# Substitutions in a minibinder against dynein light chain roadblock

The target was an arthropod dynein light chain roadblock, and the starting design was an 86-residue minibinder. Every structure and binding effect described here came from computation, not experiment.

Target sequence: MANQLEETLKRIQSSDGVEGFIVLNNDGVPIKSTIEHSTAVRYSGMIQMLIGPSKQMHKQFNAKDELKSMRLRTKKKEIIIVLDKLYTMIVIQNPTGAKPPI

Starting design: VDEAFRRLAEQIRLVARLLDDSELGNPFTLTLERPRDDDDLVIVIDVPPDGSASVRIARPRYSKEDERSYRTIVRRARRFLRHFLQ

Predicted complex (target, then binder):
């Protein structure tokens, strides 16, 4: 059980272009992250501003179905937001699929 | 123009500014996934920095590789989150 969950997180983190992920509870608090904590808190707060309005918009087109995932594309990054009943995962990915060297 | 759309567009602009203020000159796009097995149409919200925001239902215009990567990440993320509910 625990090995399967950690392996799933490892596969997400190792996907092409993935810089990191954040897992939030329903209050928007990061409970697990591969991103530095202050940055994770900042991203979490900004993404929480989108979730409610996005659900509202989605409901107007898909009243029967719940919104399950979102993609926020900027010039440099894609932010993948995966929604579940009790938790949200934010995955930060470089849209070119390659990590820049540091 | 619907109030939900205006509110979402305003929030997208705020988030874009906070995430990457050096990128304000480029279109900013939010895609909301429809959880339907028999079509791949999505809700696309485009929020250009100085233009009118728009909403449309469309087929995703990302490469097949980007789409496959996205779907794989979402599937794995949802699997993880569902087990957290145990």
């Amino acid at each position: 059980m625990a090995n399967q969950l950690e392996e799933t997180l490892k596969r997400i983190q190792s996907s092409d272009g993935v810089e990191g992920f954040i897992v939030l509870n329903n209050d928007g608090v990061p409970i697990k992250s591969t991103i530095e904590h202050s940055t994770a808190v900042r991203y979490s707060g900004m993404i929480q501003m989108l979730i409610g309005p996005s659900k509202q918009m989605h409901k107007q087109f898909n009243a029967k179905d719940e919104l399950k995932s979102m993609r926020l594309r900027t010039k440099k990054k894609e932010i993948i937001i995966v929604l579940d009943k009790l938790y949200t995962m934010i995955v930060i990915q470089n849209p070119t699929g390659a990590k820049p060297p540091i | 123009v619907d109030e939900a759309f205006r509110r979402l567009a305003e929030q997208i602009r705020l988030v874009a500014r906070l995430l990457d203020d050096s990128e304000l000159g480029n279109p900013f796009t939010l895609t909301l996934e429809r959880p339907r097995d028999d079509d791949d149409l999505v809700i696309v919200i485009d929020v250009p920095p100085d233009g009118s925001a728009s909403v449309r239902i469309a087929r995703p215009r990302y490469s097949k590789e980007d789409e496959r990567s996205y779907r794989t990440i979402v599937r794995r993320a949802r699997r993880f989150l569902r087990h957290f509910l145990q």

The binder's first helix lay along the target helix bearing Met46, Leu50 and Met57. Its first strand paired, backbone to backbone, with the target strand from Ser69 to Arg73. Its second helix covered a largely hydrophobic surface that included target Ile80, Val82, Met89 and Val91. The starting design served as the first running best.

## Trial 1: E67K

Introduced into the running best, E67K produced no net change in predicted binding. Glu67, in the binder's second helix, had formed a salt bridge with target Arg71, whereas lysine found no lasting partner. That bridge appeared dispensable, although a new one between binder Arg78 and target Asp84 may have compensated.

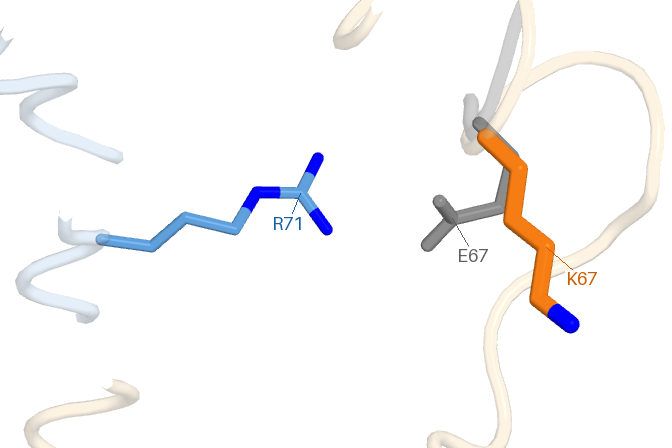
E67K near target Arg71, with the old side chain in gray, the new one in orange and target residues in blue. Throughout, dashed lines are the polar contacts of just the one model drawn; the text goes by what most predictions agree on, which may be fewer bonds.

## Trial 2: R76W

Under R76W, the modelled interface became neither stronger nor weaker. Binder Arg76, in the second helix, had rested against target Ile12 and the like-charged Arg11. Tryptophan kept both contacts, removed the charge conflict and reached target Thr8. The lack of benefit suggested that the repulsion had cost little.

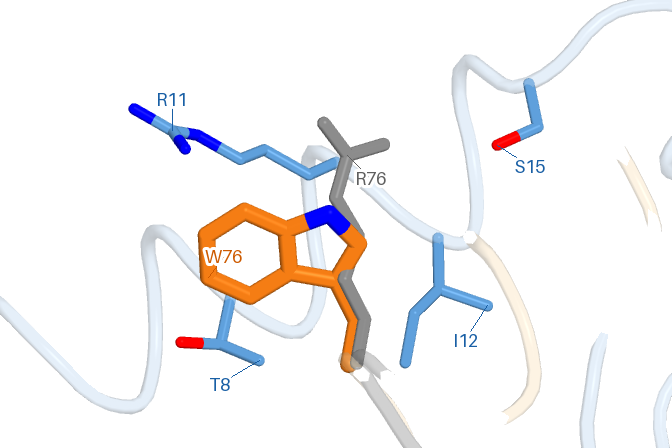
R76W beside target Thr8, Arg11, Ile12 and Ser15.

## Trial 3: L41R

Under L41R, the predicted affinity moved upward. Neither leucine nor arginine at this binder loop position made sustained contact with the target. Binder Leu32 newly met target His58, but the contacts did not clearly explain the gain. L41R was carried forward into the running best.

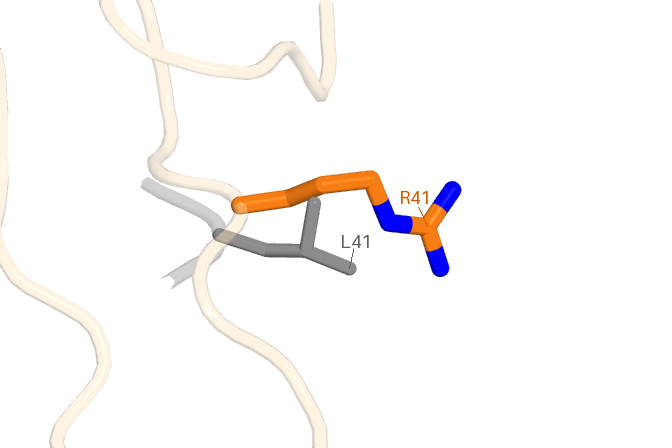
L41R, with no target residue near enough to be drawn.

## Trial 4: I73M

Incorporating I73M reduced predicted affinity. Ile73, in the binder's second helix, had nestled against target Ser15, Ile80 and Val91. Methionine kept the latter two and exchanged Ser15 for Ile12. Both side chains are hydrophobic, so the compact, branched shape of isoleucine probably suited this site better.

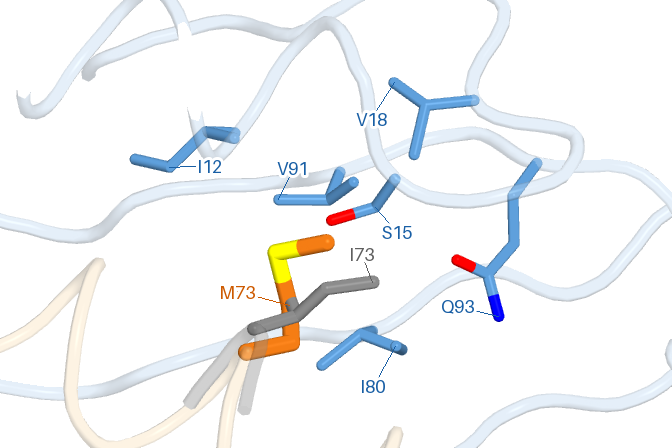
I73M among target Ile12, Ser15, Ile80 and Val91.

## Trial 5: A4Q, E33Y and L81M

Introduced together, A4Q, E33Y and L81M left predicted binding about the same. In the binder's first helix, Gln4 added a hydrogen bond to target Gln60. Binder Tyr33 preserved the strand pairing with target Ser69 and gained a hydrogen bond to Arg71, but lost one to His58. In the second helix, Met81 retained leucine's contacts, including target Val82, Tyr87 and Met89. The set was tolerated but not kept.

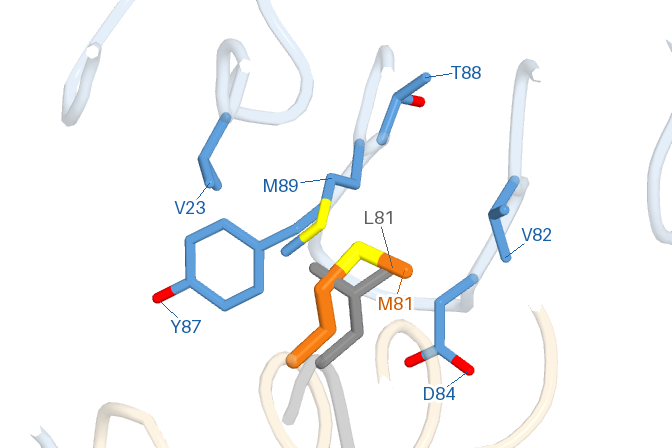
L81M beside target Val82, Asp84, Tyr87, Thr88 and Met89.

## Trial 6: V74A

Under V74A, the computed strength of the interface was essentially unchanged. Val74, in the binder's second helix, had leaned on target Ser69, while the smaller alanine only grazed Val82. Valine's extra bulk seemed to contribute little.

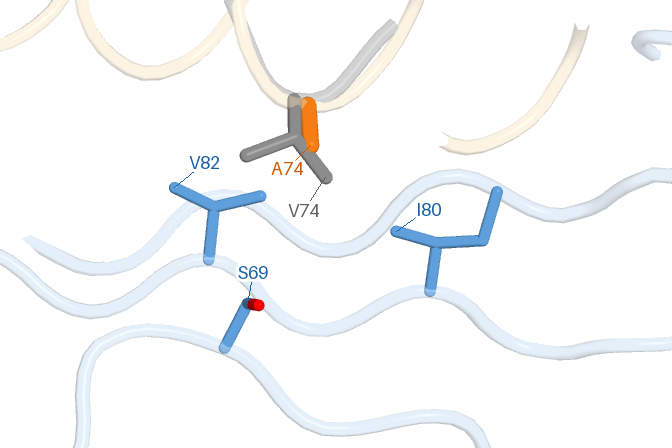
V74A near target Ser69, Ile80 and Val82.

## Trial 7: Y70M

Under Y70M, the predicted affinity moved downward. Tyr70, in the binder's second helix, had hydrogen-bonded to target Ser69 and lain against Arg71 and Ile80. Methionine retained only the Arg71 contact. The site likely favored tyrosine's pairing of a broad ring with a hydroxyl group.

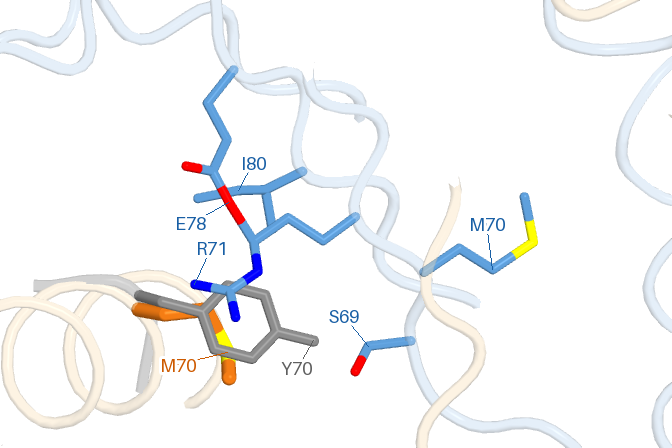
Y70M beside target Ser69, Arg71 and Ile80.

## Trial 8: L81H

Incorporating L81H lowered the modelled affinity. Histidine at this binder position still touched target Val82 and Asp84, but gave up leucine's contacts with Tyr87, Thr88 and Met89. Methionine had preserved them, suggesting that the site preferred a pliable nonpolar side chain to a polar ring.

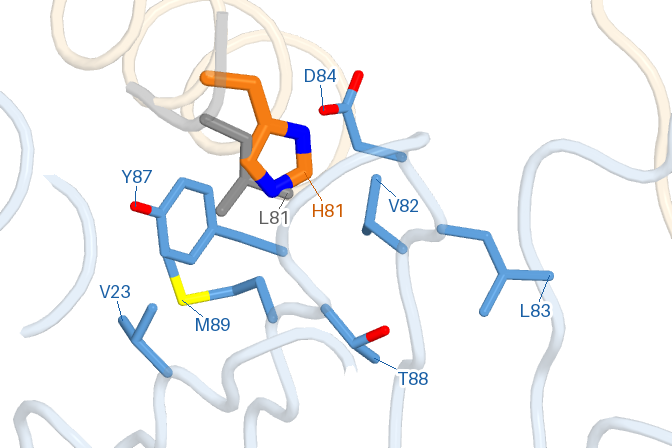
L81H among target Val82, Asp84, Tyr87, Thr88 and Met89.

## Trial 9: A4S, F80K and L81K

Introduced into the running best, A4S, F80K and L81K produced a loss in predicted binding. Binder Ser4, like alanine, merely skimmed the target. In the second helix, Phe80 had covered target Leu5, Leu9 and Met89, whereas Lys80 reached only Thr8. Binder Lys81 held on to Tyr87 alone. Placing charges on this hydrophobic surface was a plausible cause, though no substitution was tested separately.

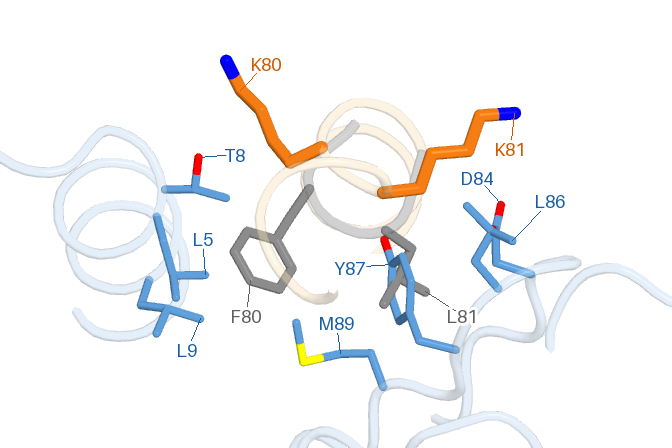
F80K and L81K near target Leu5, Thr8, Leu9, Tyr87 and Met89.

## Trial 10: E33S, Y70L and R76E

Under E33S, Y70L and R76E, the modelled interface became weaker. Binder Ser33 kept its backbone pairing with target Ser69 but lost the hydrogen bond to His58. Binder Leu70 touched target Arg71 and Ile80, yet could not supply tyrosine's hydrogen bond to Ser69. Binder Glu76 turned the repulsion with target Arg11 into a salt bridge. Whatever that bridge contributed, it did not outweigh the other changes.

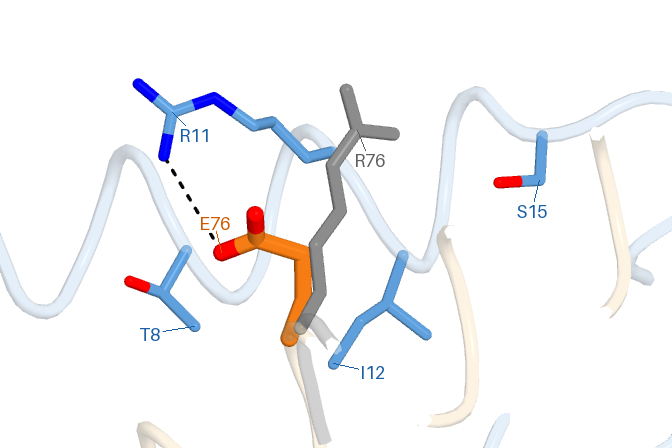
R76E beside target Thr8, Arg11, Ile12 and Ser15.

## Trial 11: D2S, N26G and F84Q

Under D2S, N26G and F84Q, the predicted affinity did not move appreciably. Binder Ser2 hydrogen-bonded to target Gln60, which Asp2 no longer did in the running best. In a binder loop, Gly26 gave up asparagine's contact with target Lys75. Near the end of the second helix, Gln84 kept phenylalanine's contact with target Tyr87 but lost Ile31. These effects may have been small or may have cancelled.

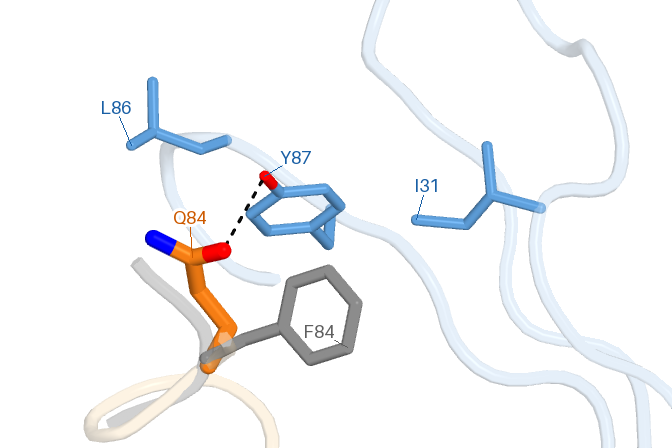
F84Q near target Ile31, Leu86 and Tyr87.

## Trial 12: A4L, P48Y and I57Q

Incorporating A4L, P48Y and I57Q boosted predicted affinity. Where binder Ala4 had only brushed the target helix, leucine settled against Pro53, Gln56 and Met57. Position 48, in the binder's second strand, stayed clear of the target. In the third strand, Gln57 loosened isoleucine's contact with target Phe61.

Added hydrophobic coverage by Leu4 was a reasonable explanation, since the sets containing glutamine or serine there had brought no gain, but its effect was never isolated. All three substitutions joined L41R in the running best.

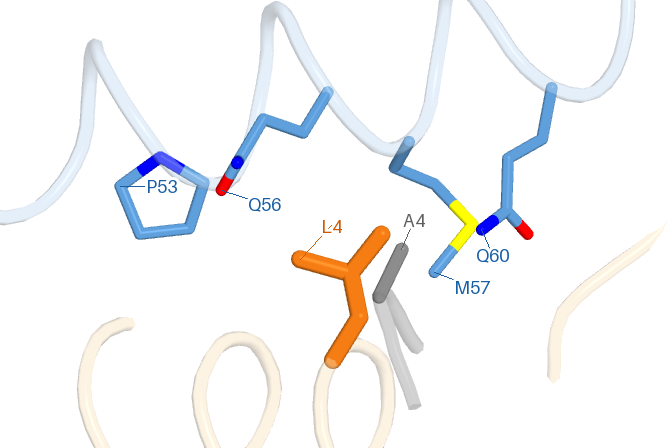
A4L beside target Pro53, Gln56, Met57 and Gln60.

## Trial 13: V74A

Introduced into the updated running best, V74A produced no net change in computed binding. Binder Val74 now touched both target Ser69 and Val82, and alanine kept only a glancing contact with the latter. As in trial 6, side-chain size here seemed unimportant.

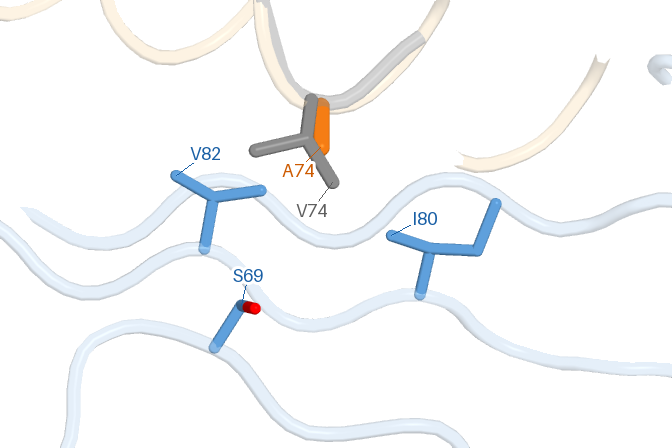
V74A near target Ser69, Ile80 and Val82.

## Trial 14: I12V, A16R and R36V

Under I12V, A16R and R36V, the predicted interface became much weaker. In the binder's first helix, Val12 made firmer contact with target Leu72, while Arg16 lost alanine's light touch on Leu72 and Thr74. In a binder loop, Val36 abolished arginine's salt bridge with target Asp65. Binder Val15 also lost target Ile47 and Leu50. A long, charged side chain at position 16 may have unsettled the helix, but the lost bridge could also have mattered.

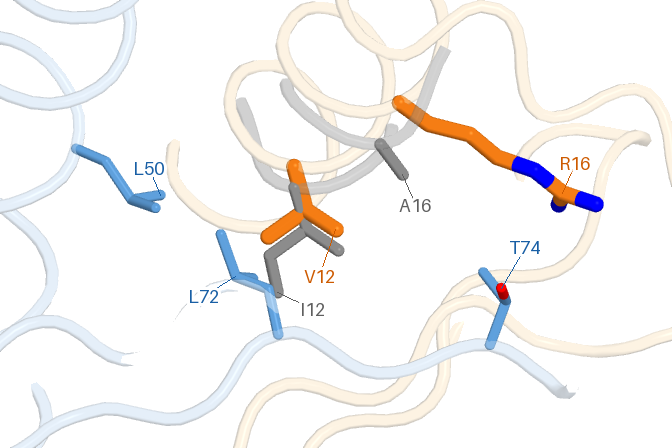
I12V and A16R near target Leu50, Leu72 and Thr74.

## Trial 15: I73F, A77K and R79K

Under I73F, A77K and R79K, all in the binder's second helix, the modelled affinity moved downward. Phe73 kept target Ile80 and Val91 but, like methionine earlier, lost Ser15. Lys77 added target Ile12 to alanine's contacts with Val82 and Met89, bringing a charge among nonpolar groups. Lys79 avoided arginine's proximity to target Arg11. Poor fit at position 73 or 77 may have outweighed that relief.

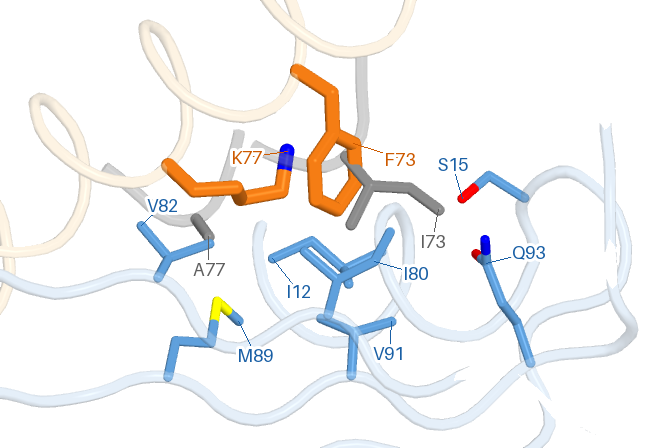
I73F and A77K among target Ile12, Ser15, Ile80, Val82, Met89 and Val91.

## Trial 16: T31I, I43V and Y70L

Incorporating T31I, I43V and Y70L reduced predicted affinity. Binder Ile31 maintained the strand pairing with target Arg71 and also reached Ile102. In the second strand, the shorter Val43 kept target Phe61 but lost His58. Binder Leu70 again lacked the hydrogen bond to target Ser69. Every design without Tyr70 had fared worse, though this trial could not apportion the loss.

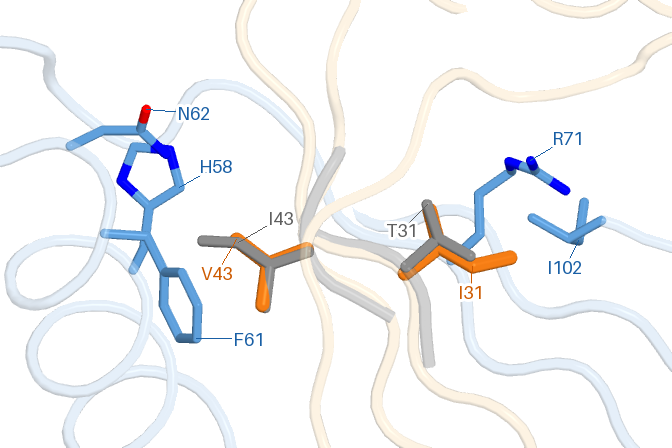
T31I and I43V near target His58, Phe61, Arg71 and Ile102.

## The final design

The best design overall came from trial 12 and carried A4L, L41R, P48Y and I57Q. It was predicted to bind better than the starting design, and its interface was modelled with confidence.

Final sequence: VDELFRRLAEQIRLVARLLDDSELGNPFTLTLERPRDDDDRVIVIDVYPDGSASVRQARPRYSKEDERSYRTIVRRARRFLRHFLQ

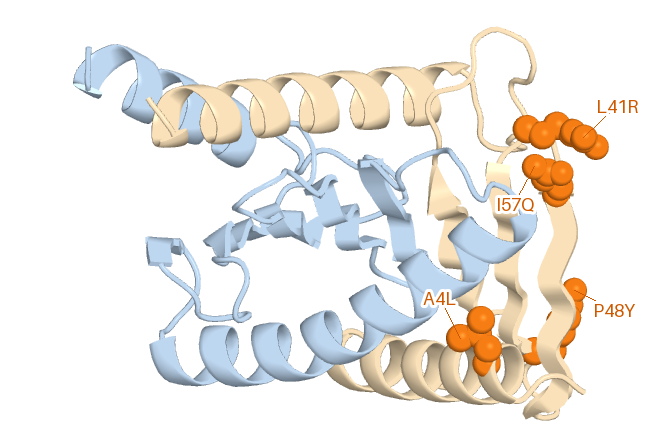
The final complex, with the target in pale blue, the binder in pale orange and the side chains that differ from the start as orange spheres.

## What the predictions favored for this target

The modelled interface rested on a paired strand and two helices. Binder residues 29 to 33 supplied backbone hydrogen bonds, with Leu30 and Leu32 adding nonpolar contacts. Leu8, Val15, Leu18 and Leu19 of the first helix covered the target helix, though they were never varied. Leucine at binder position 4 and arginine at 41 accompanied the predicted gains, the latter without a clear structural reason.

In the second helix, the predictions favored tyrosine at position 70 to span target Ser69, Arg71 and Ile80, isoleucine at 73, and leucine or methionine at 81. Less directly, they supported keeping binder Ala77, Phe80, Ala16 and Arg36. Positions 67, 74 and 76 each tolerated a single substitution.

The predictions argued against polar or charged side chains on the hydrophobic surface around target Val82 and Met89. They also gave no reason to trade a well-fitted side chain for an extra salt bridge or relief from a neighboring like charge.